Q: The target is the bacterial transcriptional regulator MraZ: MPSFKGQYEHSIDDKGRVAFPAKLRKNLSPDAQEKFTIVRGQSEECLYLYPENEWQAVEKKLSTVNSFSKKGRLVKRYLLRFAEDLSLDKQNRIALPSDHINYSAIDSKVVFIGMGEHIEIWSPAKLEEADENVSAESIEEIFEQVLGGDLENDGD

The starting minibinder is: GSSDLSSRERYAAYLVLRMAARRYARRHGEDERDVMEGFMFFWILFEDSGNLDEAEEAFRQTPFGRFRRHFRRVLERALEVLR

A: Every structure and outcome here is a computed prediction, with nothing measured in an assay.

Q: What does the first step, V74D in the binder's helix 4, do?

A: It is predicted to diminish binding, so the start remains the reference, the best design so far. V74 lightly brushes the target's V146, L147 and L151. A charge probably suits these nonpolar neighbours badly, but the variant has no reliable pose to confirm that.

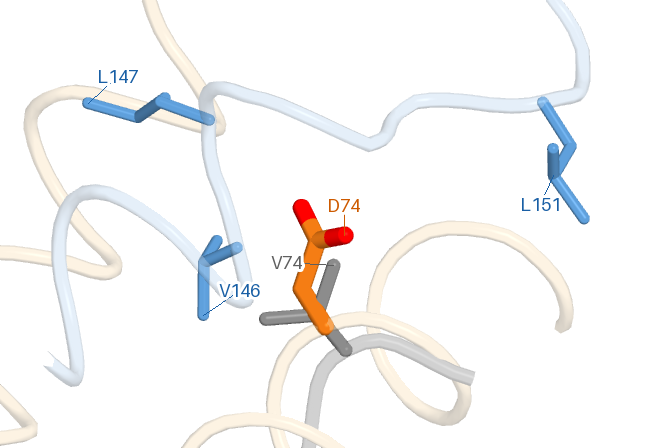
V74D, with the old side chain gray, the new one orange and target residues V146, L147 and L151 blue. Dashes in these pictures mark polar contacts in a single prediction; some don't hold up in repeat predictions, and the text doesn't count them.

Q: And V74Y at the same position?

A: It is also a poorer predicted binder, again without a trustworthy pose. Since both a charge and a large ring lose to valine, the position may prefer something compact and nonpolar.

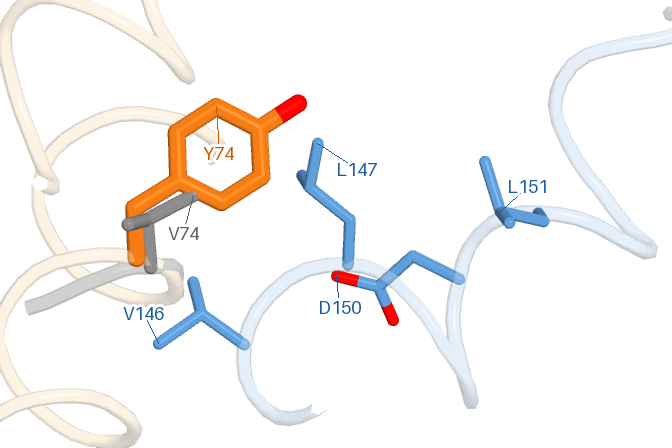
V74Y beside target residues V146, L147, D150 and L151.

Q: What about E32K in helix 2?

A: Predicted affinity is about the same, and the reference keeps E32. Lysine turns a like-charge encounter with the target's E117 into a salt bridge, but the binder's R22 loses its own bridge to E117. The two effects may cancel.

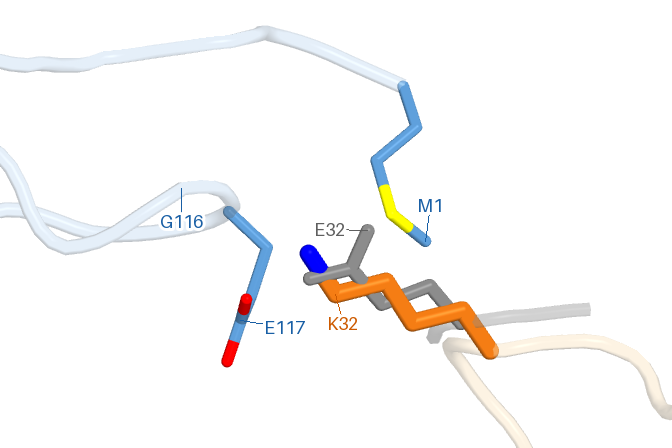
E32K with target residues M1, G116 and E117.

Q: How does Y14F in helix 1 fare?

A: It is a better predicted binder and becomes the reference. Tyrosine rests on the target's S43 and hydrogen-bonds to its Y48. Phenylalanine gives up that bond but lies along target Q42, S43 and E44, while the binder's R8, L15 and V16 gain contacts. Removing the hydroxyl may let the helix settle more closely.

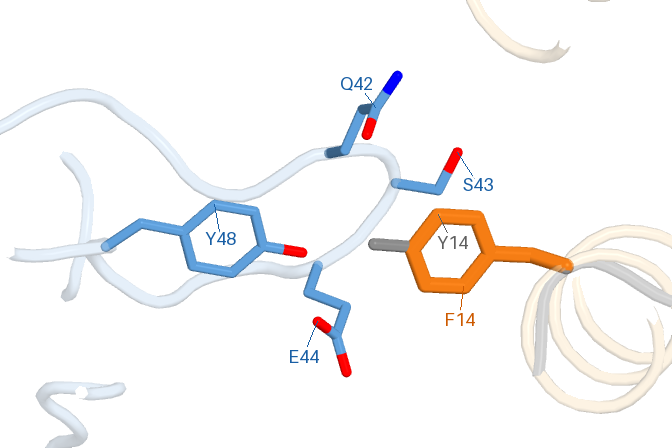
Y14F with target residues Q42, S43, E44 and Y48.

Q: What happens with I44F in helix 2?

A: Predicted affinity is lower, so I44 stays. Isoleucine fits against the target's L74, V75, Y78 and L79, whereas phenylalanine keeps only V75 and Y78. The binder's M40 also loses target L79. A flat ring seems the wrong shape for this hydrophobic patch.

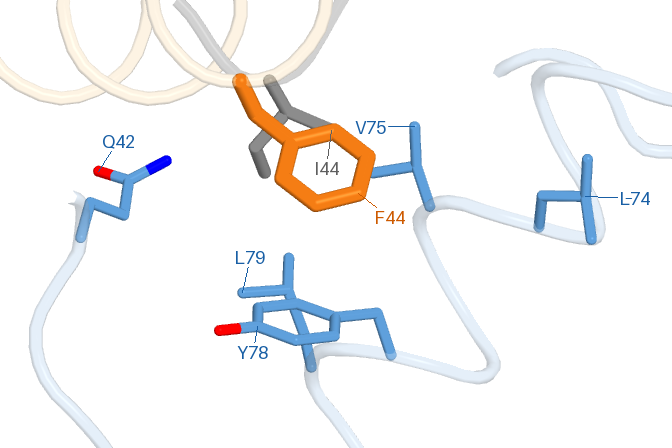
I44F among target residues L74, V75, Y78 and L79.

Q: And A20I in helix 1?

A: It is far inferior by the score and is dropped. Alanine sits against the target's L147, plausibly with no room for a branched side chain. That is an inference, since the variant cannot be placed with confidence.

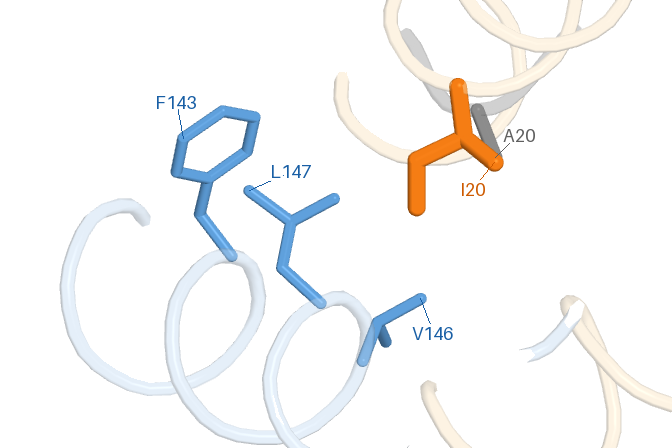
A20I near target residues F143, V146 and L147.

Q: What does the loop edit P63Q do?

A: It is predicted to diminish binding, and proline stays. P63 only grazes the target's K61 and T64, while glutamine leans on K61 and hydrogen-bonds to T64. Those gains do not explain the result. Losing proline's rigidity, or the contact between binder A58 and target K71, might.

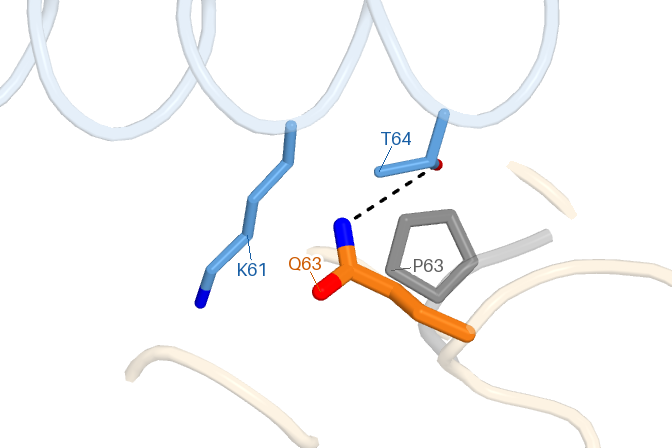
P63Q beside target residues K61 and T64.

Q: How about Y11R in helix 1?

A: This is a poorer predicted binder, so Y11 remains. Tyrosine hydrogen-bonds to the target's E44 and covers its A130 and V134. Arginine forms a salt bridge with E44 and bonds to the A130 backbone, but both it and the binder's L15 lose V134. The polar gains apparently cannot replace that nonpolar packing.

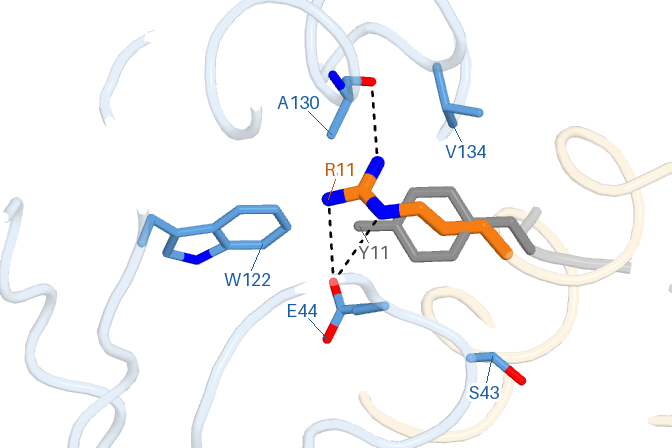
Y11R with target residues E44, A130 and V134.

Q: And R22F, further along that helix?

A: Predicted affinity is lower, and the reference holds. Arginine hydrogen-bonds to the backbone of target M115 and pairs with target E117. Phenylalanine can do neither and finds no lasting contact, which probably accounts for the drop.

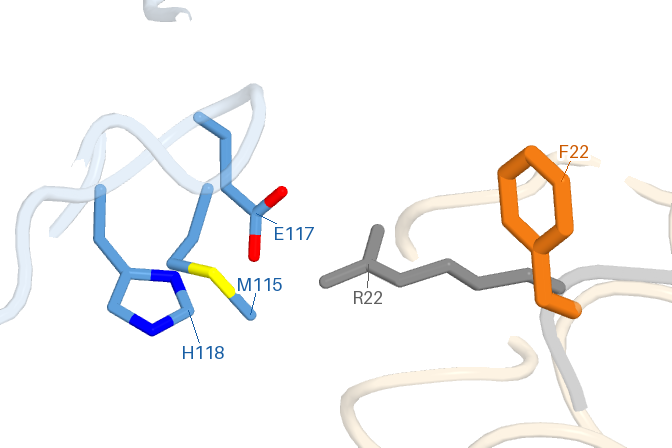
R22F near target residues M115, E117 and H118.

Q: What comes of L15F, also in helix 1?

A: It is a far poorer predicted binder and is set aside. Leucine nestles against the target's V134 and I139. The ring may be too bulky there, though no dependable pose shows how it sits.

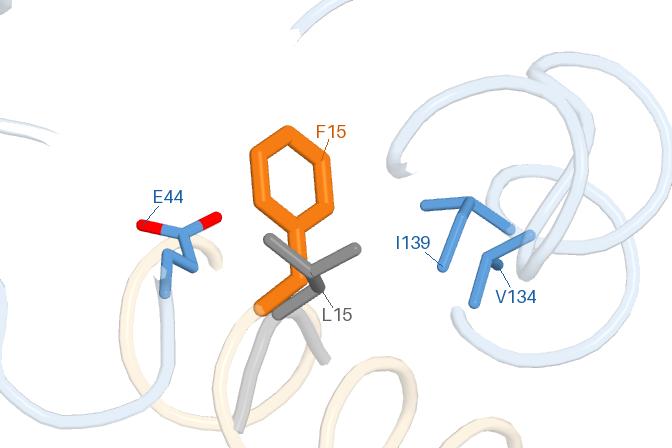
L15F with target residues E44, V134 and I139.

Q: What about E37V in helix 2?

A: It is predicted to boost binding, and joins Y14F in the reference. Glutamate touches the target's V58 and forms a salt bridge with its K61; valine lies against both. A nonpolar group may better suit V58 and the hydrocarbon stretch of the lysine, while avoiding the cost of stripping water from a charge.

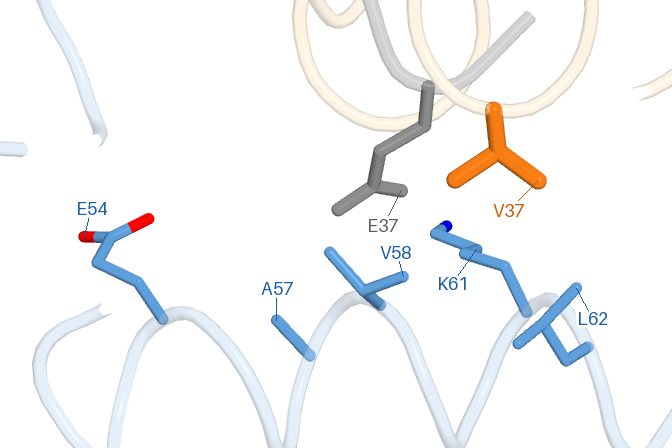
E37V with target residues V58, K61 and L62.

Q: Does R27T in helix 1 change anything?

A: It is about level by the score, so R27 stays. In the reference, arginine only skims the target's D150 and L151, and threonine makes no persistent contact. There seems to be little to lose.

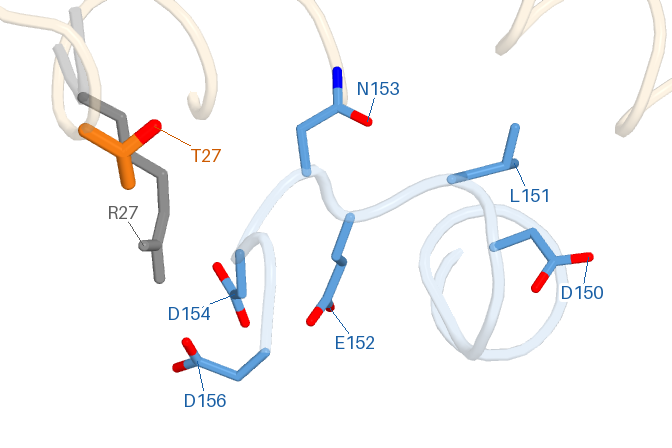
R27T near target residues D150, L151 and E152.

Q: And the charge reversal R33E in helix 2?

A: The variant is inferior by the score and is not kept. Arginine forms a salt bridge with the target's E54. Glutamate reaches target M1 but puts a negative charge near E54, likely trading attraction for repulsion.

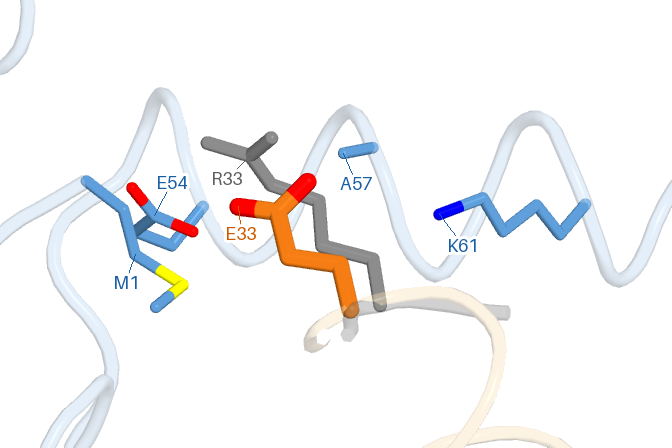
R33E with target residues M1 and E54.

Q: How does V16F in helix 1 turn out?

A: Predicted affinity is lower, so V16 remains. Valine meets the target's I139, I142 and F143. Phenylalanine exchanges I139 for target V146, and the binder's L15 and M19 lose I139 too. The larger side chain may push this target helix out of position.

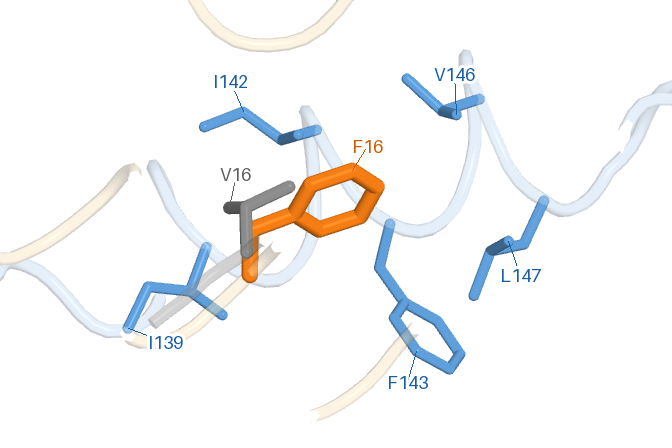
V16F among target residues I139, I142, F143 and V146.

Q: What does F41I in helix 2 do?

A: Predicted affinity is higher, and the reference now carries Y14F+E37V+F41I. Phenylalanine contacts the target's L62, V65, V75 and L79, while isoleucine keeps only V75. Elsewhere, binder R23 gains target E152 and binder L82 loses target I142. The contacts do not explain the gain, although a smaller side chain might relieve crowding.

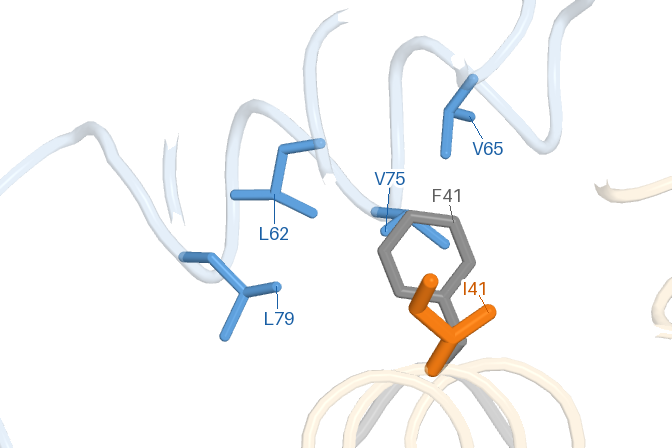
F41I with target residues L62, V65, V75 and L79.

Q: And V81L in helix 4?

A: Predicted binding is essentially unchanged, and V81 stays. Valine touches the target's I142 and Q145. Leucine keeps only Q145, but the binder's L82 picks up I142, perhaps compensating.

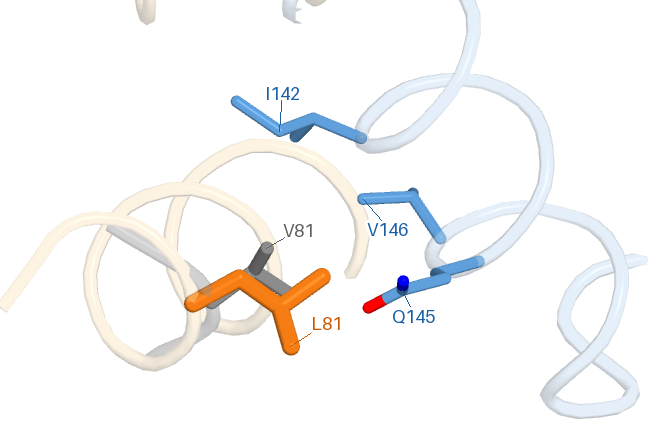
V81L beside target residues I142, Q145 and V146.

Q: What about H28N in helix 1?

A: It is comparable by the score and is not carried forward. Histidine has only glancing contact with the target's acidic tail at E152, D154 and D156, and asparagine has no stable partner. The position appears peripheral.

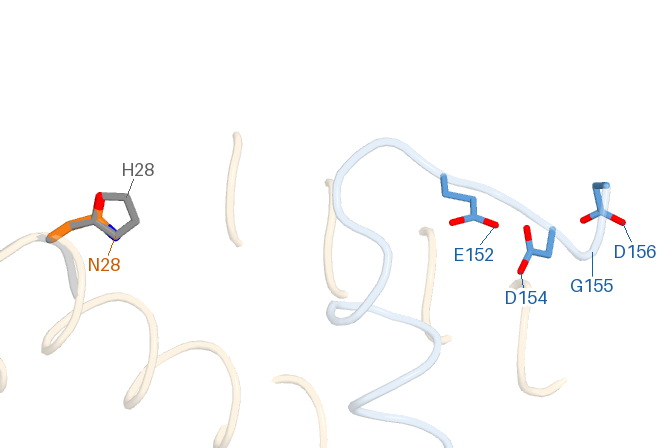
H28N near target residues E152, D154 and D156.

Q: Which design is best overall?

A: Y14F+E37V+F41I, a far better predicted binder than the start, with a confidently modelled interface. Its sequence is: GSSDLSSRERYAAFLVLRMAARRYARRHGEDERDVMVGFMIFWILFEDSGNLDEAEEAFRQTPFGRFRRHFRRVLERALEVLR

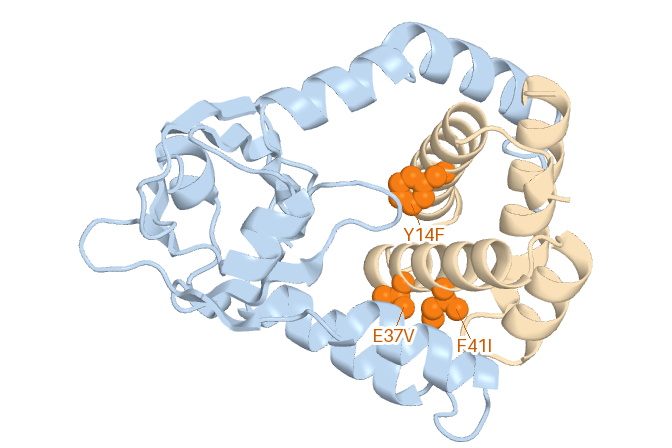
The whole complex, with the target pale blue, the binder pale orange and the Y14F+E37V+F41I side chains as orange spheres.

Q: What does this target want from a binder?

A: The predictions favor closely fitted nonpolar side chains on binder helices 1 and 2, which carry most of the interface. On helix 1, L15, V16 and a small A20 meet the target's hydrophobic stretch from V134 to L147. Beside target E44, tyrosine is favored over arginine at binder position 11, and phenylalanine over tyrosine at 14. On helix 2, branched aliphatic residues are favored: V37 against target V58 and K61, and I41 and I44 around target V75. The binder's R22 and R33 add positive charges opposite target E117 and E54.

The predictions disfavor phenylalanine at binder positions 15, 16, 22, 41 and 44, extra bulk at 20, a negative charge at 33, glutamine for P63, and aspartate or tyrosine at 74. The edits tried at 27, 28, 32 and 81 make little difference. Throughout, fit appears to matter more than side-chain size or an extra contact.